Antibody Fv variants against the transcriptional activator HxlR

The target was the HTH-type transcriptional activator HxlR from Desulfovibrionaceae: MKTAIAPCAVKELGDKRYRCFFELTLLVMGGKWKPIVIYHLGRAGVMRFSELRRSMAGVTERMLARQLRELEADGIVTRTVFREVPPRVEYALTDLGRGLVPILEELRDWGAAYEQAMDAEGRFRGPGYENPVPGLRSAV

The starting Fv, with its heavy and light chains each numbered sequentially, was: VH: EVQLVESGGGLVQPGGSLRLSCAASGFTISDYEMHWVRQAPGKGLEWVAVIDLFSDTIAYADSVKGRFTISADTSKNTAYLQMNSLRAEDTAVYYCARKEESELFGFGYWGQGTLVTVSS VL: DIQMTQSPSSLSASVGDRVTITCRASQDVFDFLAWYQQKPGKAPKLLIYSATDLQSGVPSRFSGSGSGTDFTLTISSLQPEDFATYYCQQADSFPFTFGQGTKVEIK

Here is the predicted structure of the unmutated complex.
């Protein structure tokens, strides 16, 4: 019988402080923009900065660059600079970063289910009222 | 060929107003951040304002907030700086500048500047 | 506001010398930093963007290094045409801010 609850020690990994692995995951890939960046790169393989920005409405150039620098520092993306005029910068997932793609697909599927639930309650507003592709509904 | 040409500078009394223009050619201003930077005689560079039509962003230096208004007219491919309630310390050469595209953090193109003198 | 502190304010050097100018940000600006050269009566000219990347048409004797809060502009072998004032500028957050400038004089 072991019901003792010990205080969780704060762990450190570089500059990250956390108690559980879920917190670590959120520090690495959480927030508004990072999951979206990882998802796009997972689908496209390689993207230029401008392609990423165009796919992400409302993100400023420096906000996206900051997100990408953090993802690079955390080992999730690679940044490649091609020395041409003007320089071309491309991003791709590392092997470690690619491991997040299935997780994000499940998050996407849950989001679709949430939207459907909110639509049934009359809380959804947007162009999503057209009949979706049949497979999309089953992604719950 | 990218060019920026400022105009509208001149002599004005304290409390007066001027509108500066930055006519752009060789690119479309709605695709880039457009900035104003000033330099008082014998002094360093001071950033003044930005307009970015893509992200709908406008911002100002604290020294000019509430007095200066940045705007753009895409049909004329021109950015503007409306300067009201001018003070002697606003005396400077005013440059417009284009921030380089993507994650190239720097102002790659500058106009020749237009002088604003605020004096009684 | 992010304060940018340049050092030194001025320096004198001979043709061929290695010149180093430093710039310190009051908070982390990542690599969102630019270096400019300005000659009297002229608009500034971009030398280095994104802290380390050389602008097209700028001689390779210019280089930038650093990230976060501490940045350096290096001129590996000073030339007569490098007589100018140099500015750093952060582009991380508004208001953007410049260092106070470093005047480089050739002996």
């Amino acid at each position: 019988m072991k019901t003792a609850i010990a205080p969780c020690a704060v762990k450190e990994l570089g500059d990250k402080r956390y108690r559980c692995f879920f917190e670590l995951t959120l520090l690495v890939m959480g927030g508004k923009w990072k999951p979206i960046v990882i998802y796009h790169l997972g689908r496209a393989g390689v993207m230029r900065f401008s392609e990423l920005r165009r796919s992400m409405a409302g993100v400023t150039e420096r906000m996206l660059a900051r997100q990408l620098r953090e993802l690079e520092a955390d080992g999730i993306v690679t940044r490649t600079v091609f020395r041409e005029v003007p320089p071309r910068v491309e991003y791709a997932l590392t092997d470690l970063g690619r491991g997040l793609v299935p997780i994000l697909e499940e998050l996407r599927d849950w989001g679709a289910a949430y939207e459907q639930a909110m639509d049934a309650e009359g809380r959804f507003r947007g162009p999503g009222y057209e009949n979706p592709v049949p497979g999309l509904r089953s992604a719950v | 060929e990218v060019q920026l040409v400022e105009s509208g500078g001149g002599l004005v009394q304290p409390g007066g107003s001027l509108r500066l223009s930055c006519a752009a050619s060789g690119f479309t201003i709605s695709d880039y951040e457009m900035h104003w930077v000033r330099q008082a005689p014998g002094k360093g560079l001071e950033w003044v304002a930005v307009i970015d039509l893509f992200s709908d962003t406008i911002a100002y230096a604290d020294s000019v907030k509430g007095r200066f208004t940045i705007s753009a007219d895409t049909s004329k491919n021109t950015a503007y700086l409306q300067m009201n309630s001018l003070r002697a310390e606003d005396t400077a050469v005013y440059y417009c500048a284009r921030k380089e595209e993507s994650e190239l953090f720097g102002f790659g193109y500058w106009g020749q500047g237009t002088l604003v003198t605020v004096s009684s | 506001d992010i304060q940018m502190t340049q050092s030194p304010s001025s320096l004198s050097a001979s043709v061929g010398d290695r010149v180093t100018i430093t710039c310190r940000a009051s908070q982390d600006v990542f690599d969102f930093l630019a270096w400019y050269q300005q000659k009297p009566g002229k608009a500034p000219k971009l030398l280095i963007y994104s802290a380390t990347d050389l602008q097209s048409g700028v001689p390779s004797r210019f280089s930038g290094s650093g990230s976060g809060t501490d940045f350096t502009l290096t001129i590996s072998s000073l030339q007569p045409e490098d007589f100018a004032t140099y500015y750093c500028q952060q582009a991380d957050s508004f208001p953007f801010t410049f260092g106070q400038g470093t005047k480089v004089e050739i002996k």

All structures and binding outcomes here were computed, and none was measured.

1. Heavy E33S with heavy F54K was computed to be unfavorable. In the starting baseline, heavy E33 formed a salt bridge with target R62, and heavy F54 lay against target R53. The variant could not be placed reliably, but losing a bridge and bringing lysine near arginine were plausible costs.

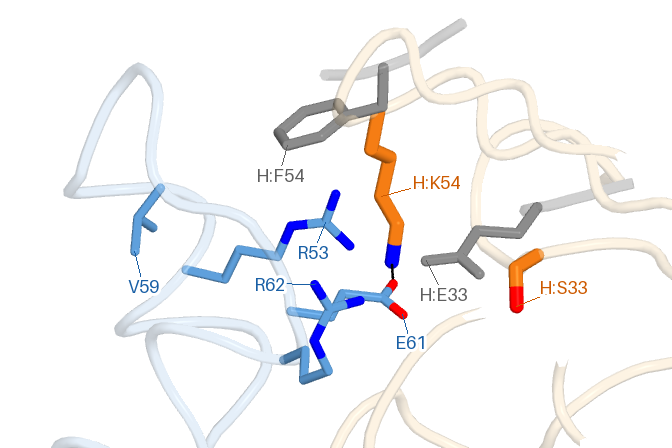
Heavy F54K and E33S, with old side chains gray and new ones orange, beside target R53, E61 and R62 in blue. Only one of the repeated predictions is pictured each time, with dashes for its possible hydrogen bonds; some don't hold up in repeat predictions, and the text doesn't count them.

2. With light F30K, F32Y and Y49H, predicted affinity was much lower. The two phenylalanines had covered target A65 and R66, while light Y49 only grazed target P87. No dependable complex emerged, so repulsion between the new lysine and target R66 remained a conjecture.

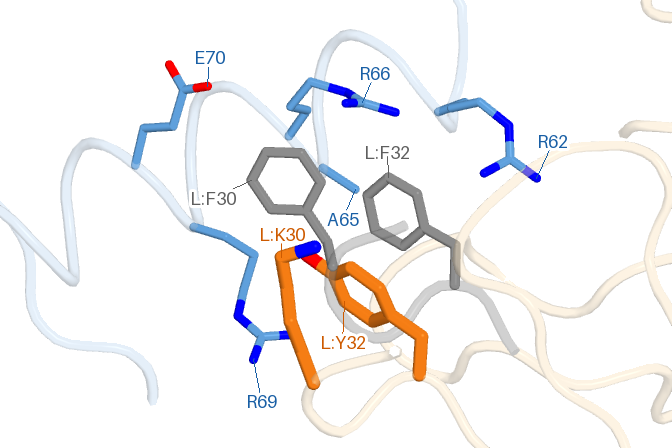
Light F32Y and F30K near target A65, R66 and R69.

3. Heavy E33Q and E103L lowered predicted affinity. Heavy E103, in CDR-H3, had paired with target R69 and R79 and hydrogen-bonded to target Y91. The new arrangement was uncertain, but neither replacement could preserve its predecessor's salt bridges.

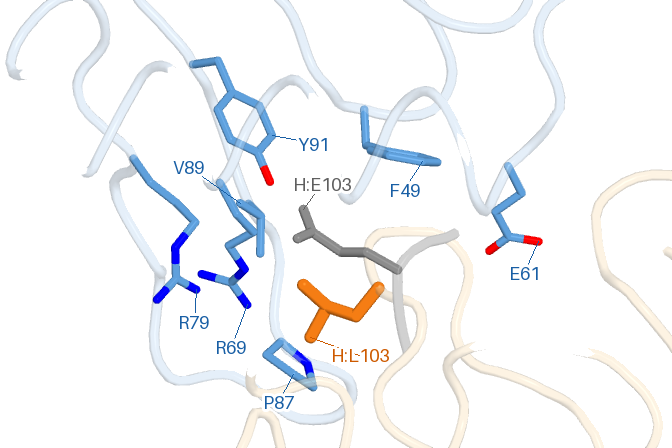
Heavy E103L among target F49, R69, R79 and Y91.

4. Heavy S102G with E103T was also computed to be unfavorable. Both original residues had rested against target F49. Although the model gave no trustworthy geometry, threonine lacked the charge to pair with target R69 and R79, and glycine may have loosened the loop.

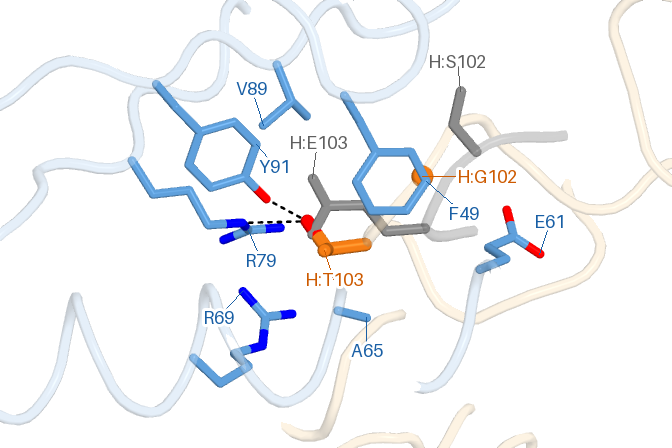
Heavy E103T and S102G with target F49, R69 and R79.

5. Heavy K99Q and S102E raised predicted affinity, and the variant became the baseline. Heavy Q99 gave up a salt bridge to target E61. Heavy E102 replaced serine's contact on target F49 with a salt bridge to target R48, packing against target R88, and hydrogen bonds to target S50 and the V89 backbone. An acid seemed to suit this basic patch, though the two mutations were not separated.

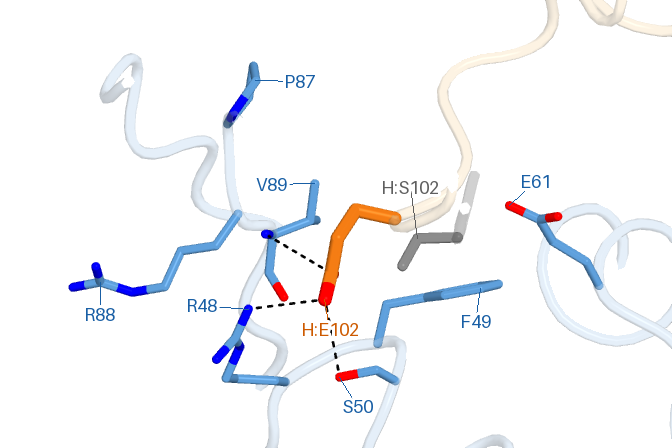
Heavy S102E beside target R48, S50, R88 and V89.

6. Heavy E100D, E102N and F105D were computed to be strongly unfavorable, and no reliable binding mode was found. Heavy E100 had scarcely met the target, so likelier causes were removing the charge facing target R48 and stripping an aromatic ring from target E61, R62 and A65.

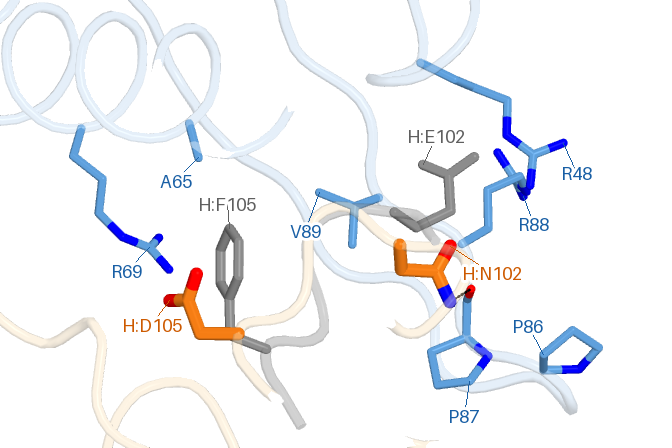
Heavy E102N and F105D with target R48, A65 and R88.

7. For heavy S55D, heavy E103D and light F96L, predicted affinity was much higher, and all three entered the baseline. Heavy D55 turned a glancing contact with target R53 into a salt bridge. Heavy D103 held target R69, R79 and Y91 with a shorter side chain, perhaps sacrificing less flexibility, while light L96 largely withdrew from target R62. Elsewhere, heavy Q99 gained a hydrogen bond to target E61, and heavy E102 lost contacts, including its bridge to target R48.

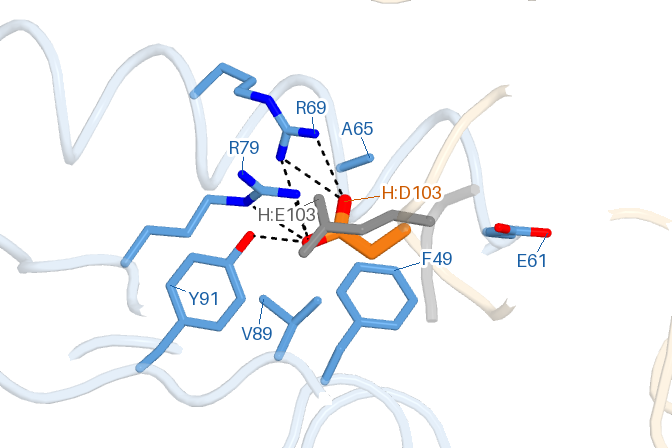
Heavy E103D among target F49, R69, R79 and Y91.

8. Heavy D55F and D103N sharply reduced predicted affinity. The aspartates had formed salt bridges with target R53, R69 and R79. Asparagine kept nearly the same shape, which suggested that charge mattered, but the accompanying mutation and an unresolved binding geometry limited that inference.

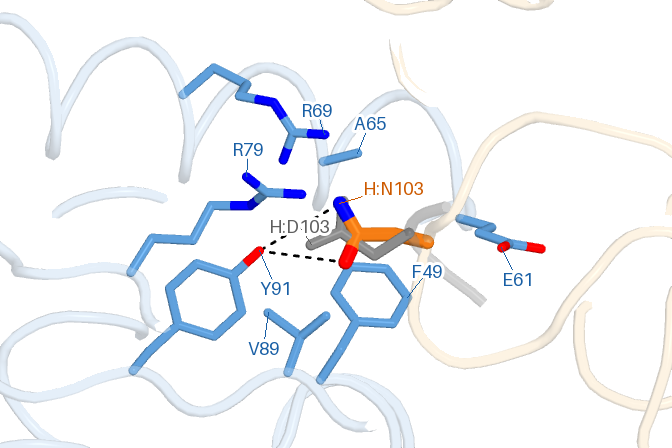
Heavy D103N with target R69, R79 and Y91.

9. Heavy F54N and D55N, together with light F32T and F94Y, were computed to be highly unfavorable. The heavy mutations gave up packing on target R53 and R54 and the bridge to target R53. Light T32 left target A65, R66 and R69 with little of the ring's former contact. A new hydrogen bond from light Y94 to target R62 apparently could not compensate.

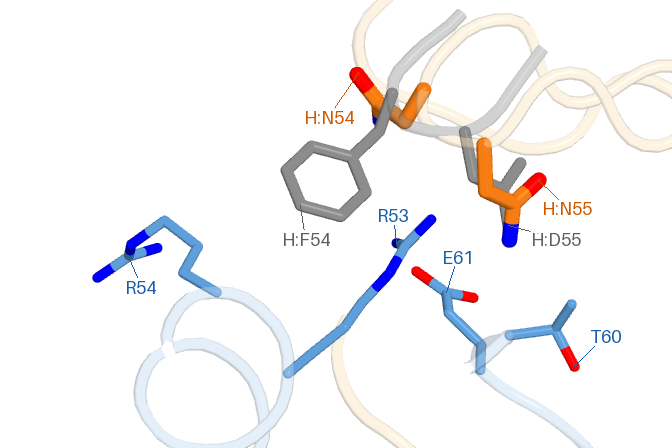
Heavy D55N and F54N beside target R53, R54, T60 and E61.

10. Predicted affinity rose with heavy F54L and G108F plus light F30L and L33F, giving a new baseline. Heavy L54 still lay against target R53 and R54, and heavy F108 reached target P87, where glycine had offered nothing. Light L30 kept target R66 but released R69, and light position 33 made no lasting target contact before or after. Heavy E101 also gained a bridge to target R48. The added contacts may have helped, but no single mutation could be credited.

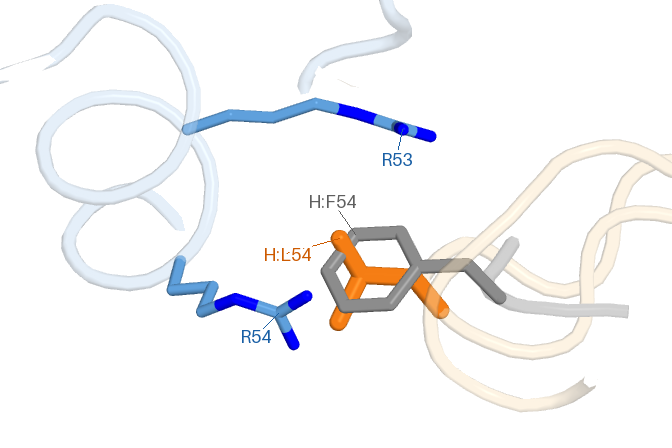
Heavy F54L with target R53 and R54.

11. Heavy E102S and D103L with light A91Q and D92G gave much lower predicted affinity. Heavy E102, which again bridged to target R48 in this baseline, lost that pairing. Heavy L103 abandoned target R69 and R79 for E61, R62 and A65. Light G92 offered target R66 a backbone hydrogen bond in place of a salt bridge, while light Q91 retained the backbone bond to target R62. The removal of three acids was the likely cause.

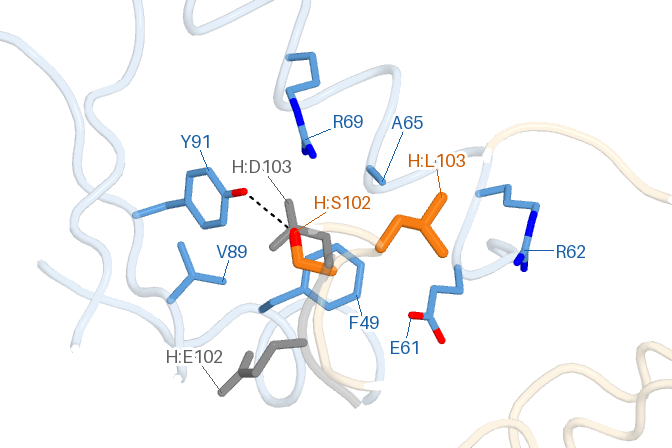
Heavy D103L and E102S near target F49, E61, R62, A65 and R69.

12. Heavy L54F, E102S and D103E, all returns to starting residues, were computed to be markedly unfavorable. Heavy F54 and E103 preserved the main contacts, but heavy S102 only brushed the target, and heavy Q99 lost its hydrogen bond to target E61. Keeping the bridges to target R69 and R79 was evidently insufficient.

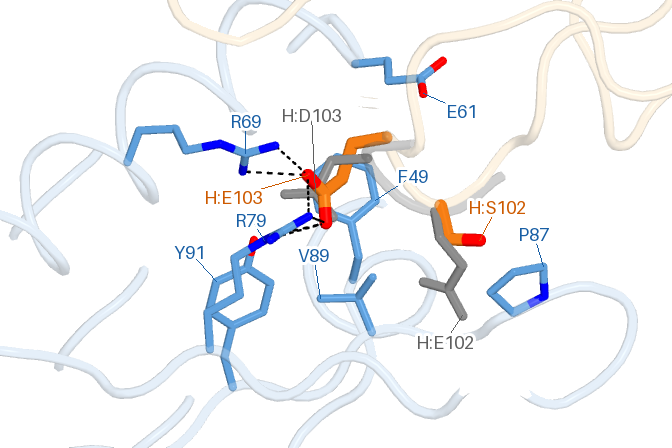
Heavy D103E and E102S with target F49, E61, R69 and R79.

13. Predicted affinity was lower with heavy Q99R and E102S. Heavy R99 converted a hydrogen bond with target E61 into a salt bridge, but sat near the like charge of target R62. Serine again forfeited the contacts with target R48 and R88. Either effect could have outweighed the new bridge.

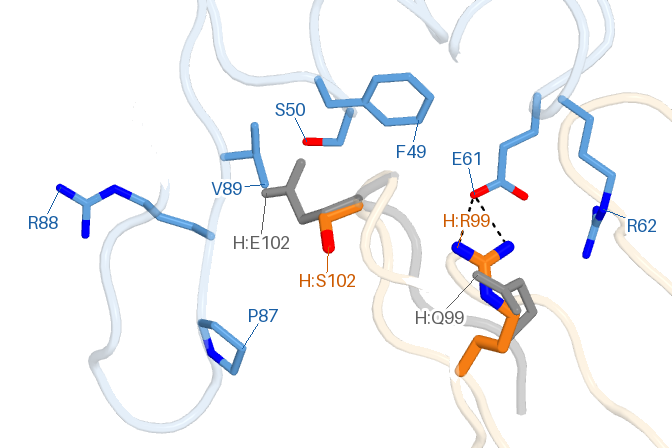
Heavy E102S and Q99R near target S50, E61, R62 and R88.

14. Heavy E102Q, L104F and Y109F with light S56P were computed to be unfavorable. Heavy F104 extended its packing to target V81 and R88, light P56 settled against target V85, and heavy F109 lost only faint contacts. Heavy Q102 still made hydrogen bonds, but neither it nor heavy E101 now bridged to target R48. That loss plausibly cost more than the extra packing returned.

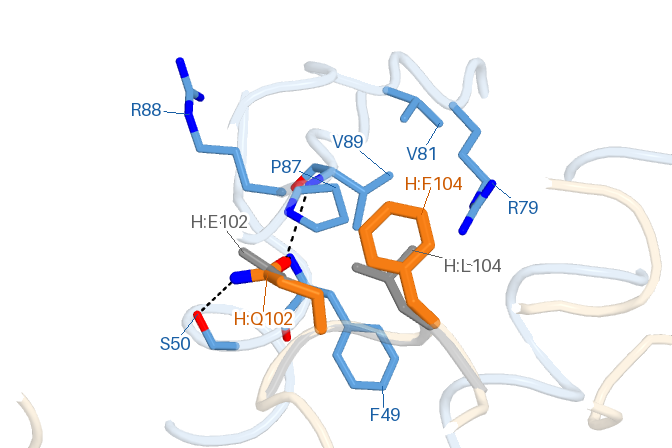
Heavy E102Q and L104F among target S50, V81, P87, R88 and V89.

The best design was variant 10, which also carried the mutations of variants 5 and 7. Its interface was modelled with confidence, and its predicted affinity was much higher than at the start: VH: EVQLVESGGGLVQPGGSLRLSCAASGFTISDYEMHWVRQAPGKGLEWVAVIDLLDDTIAYADSVKGRFTISADTSKNTAYLQMNSLRAEDTAVYYCARQEEEDLFGFFYWGQGTLVTVSS VL: DIQMTQSPSSLSASVGDRVTITCRASQDVLDFFAWYQQKPGKAPKLLIYSATDLQSGVPSRFSGSGSGTDFTLTISSLQPEDFATYYCQQADSFPLTFGQGTKVEIK

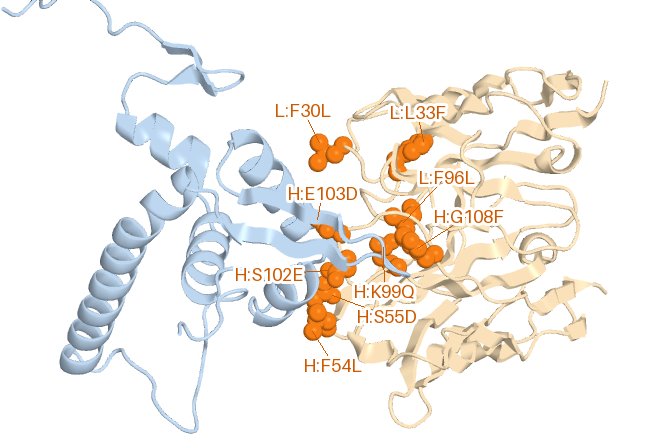
The final complex, with the target pale blue, the binder pale orange and side chains that differ from the start as orange spheres.

Against this arginine-rich surface, the predictions favored an acidic binder centered on CDR-H3. They preferred aspartate at heavy 103, facing target R69, R79 and Y91, and glutamates at heavy 101 and 102, facing target R48. Further acids paired with the surrounding arginines: heavy D52 and D55 with target R53, heavy E33 with target R62, light D92 with target R66 and light D31 with target R69. Neutral glutamine at heavy 99 served where target E61 adjoined R62.

The favored design also supplied nonpolar packing. Leucine sufficed at heavy 54 and light 30, phenylalanines at heavy 105 and light 32 covered the target helix around A65, and heavy L104 and F108 met target P87. Because mutations always came in groups, these preferences remained inferences. The predictions argued against placing positive side chains beside the target's arginines, replacing packing rings with small polar groups and, most consistently, removing a salt-bridging acid, even for its amide.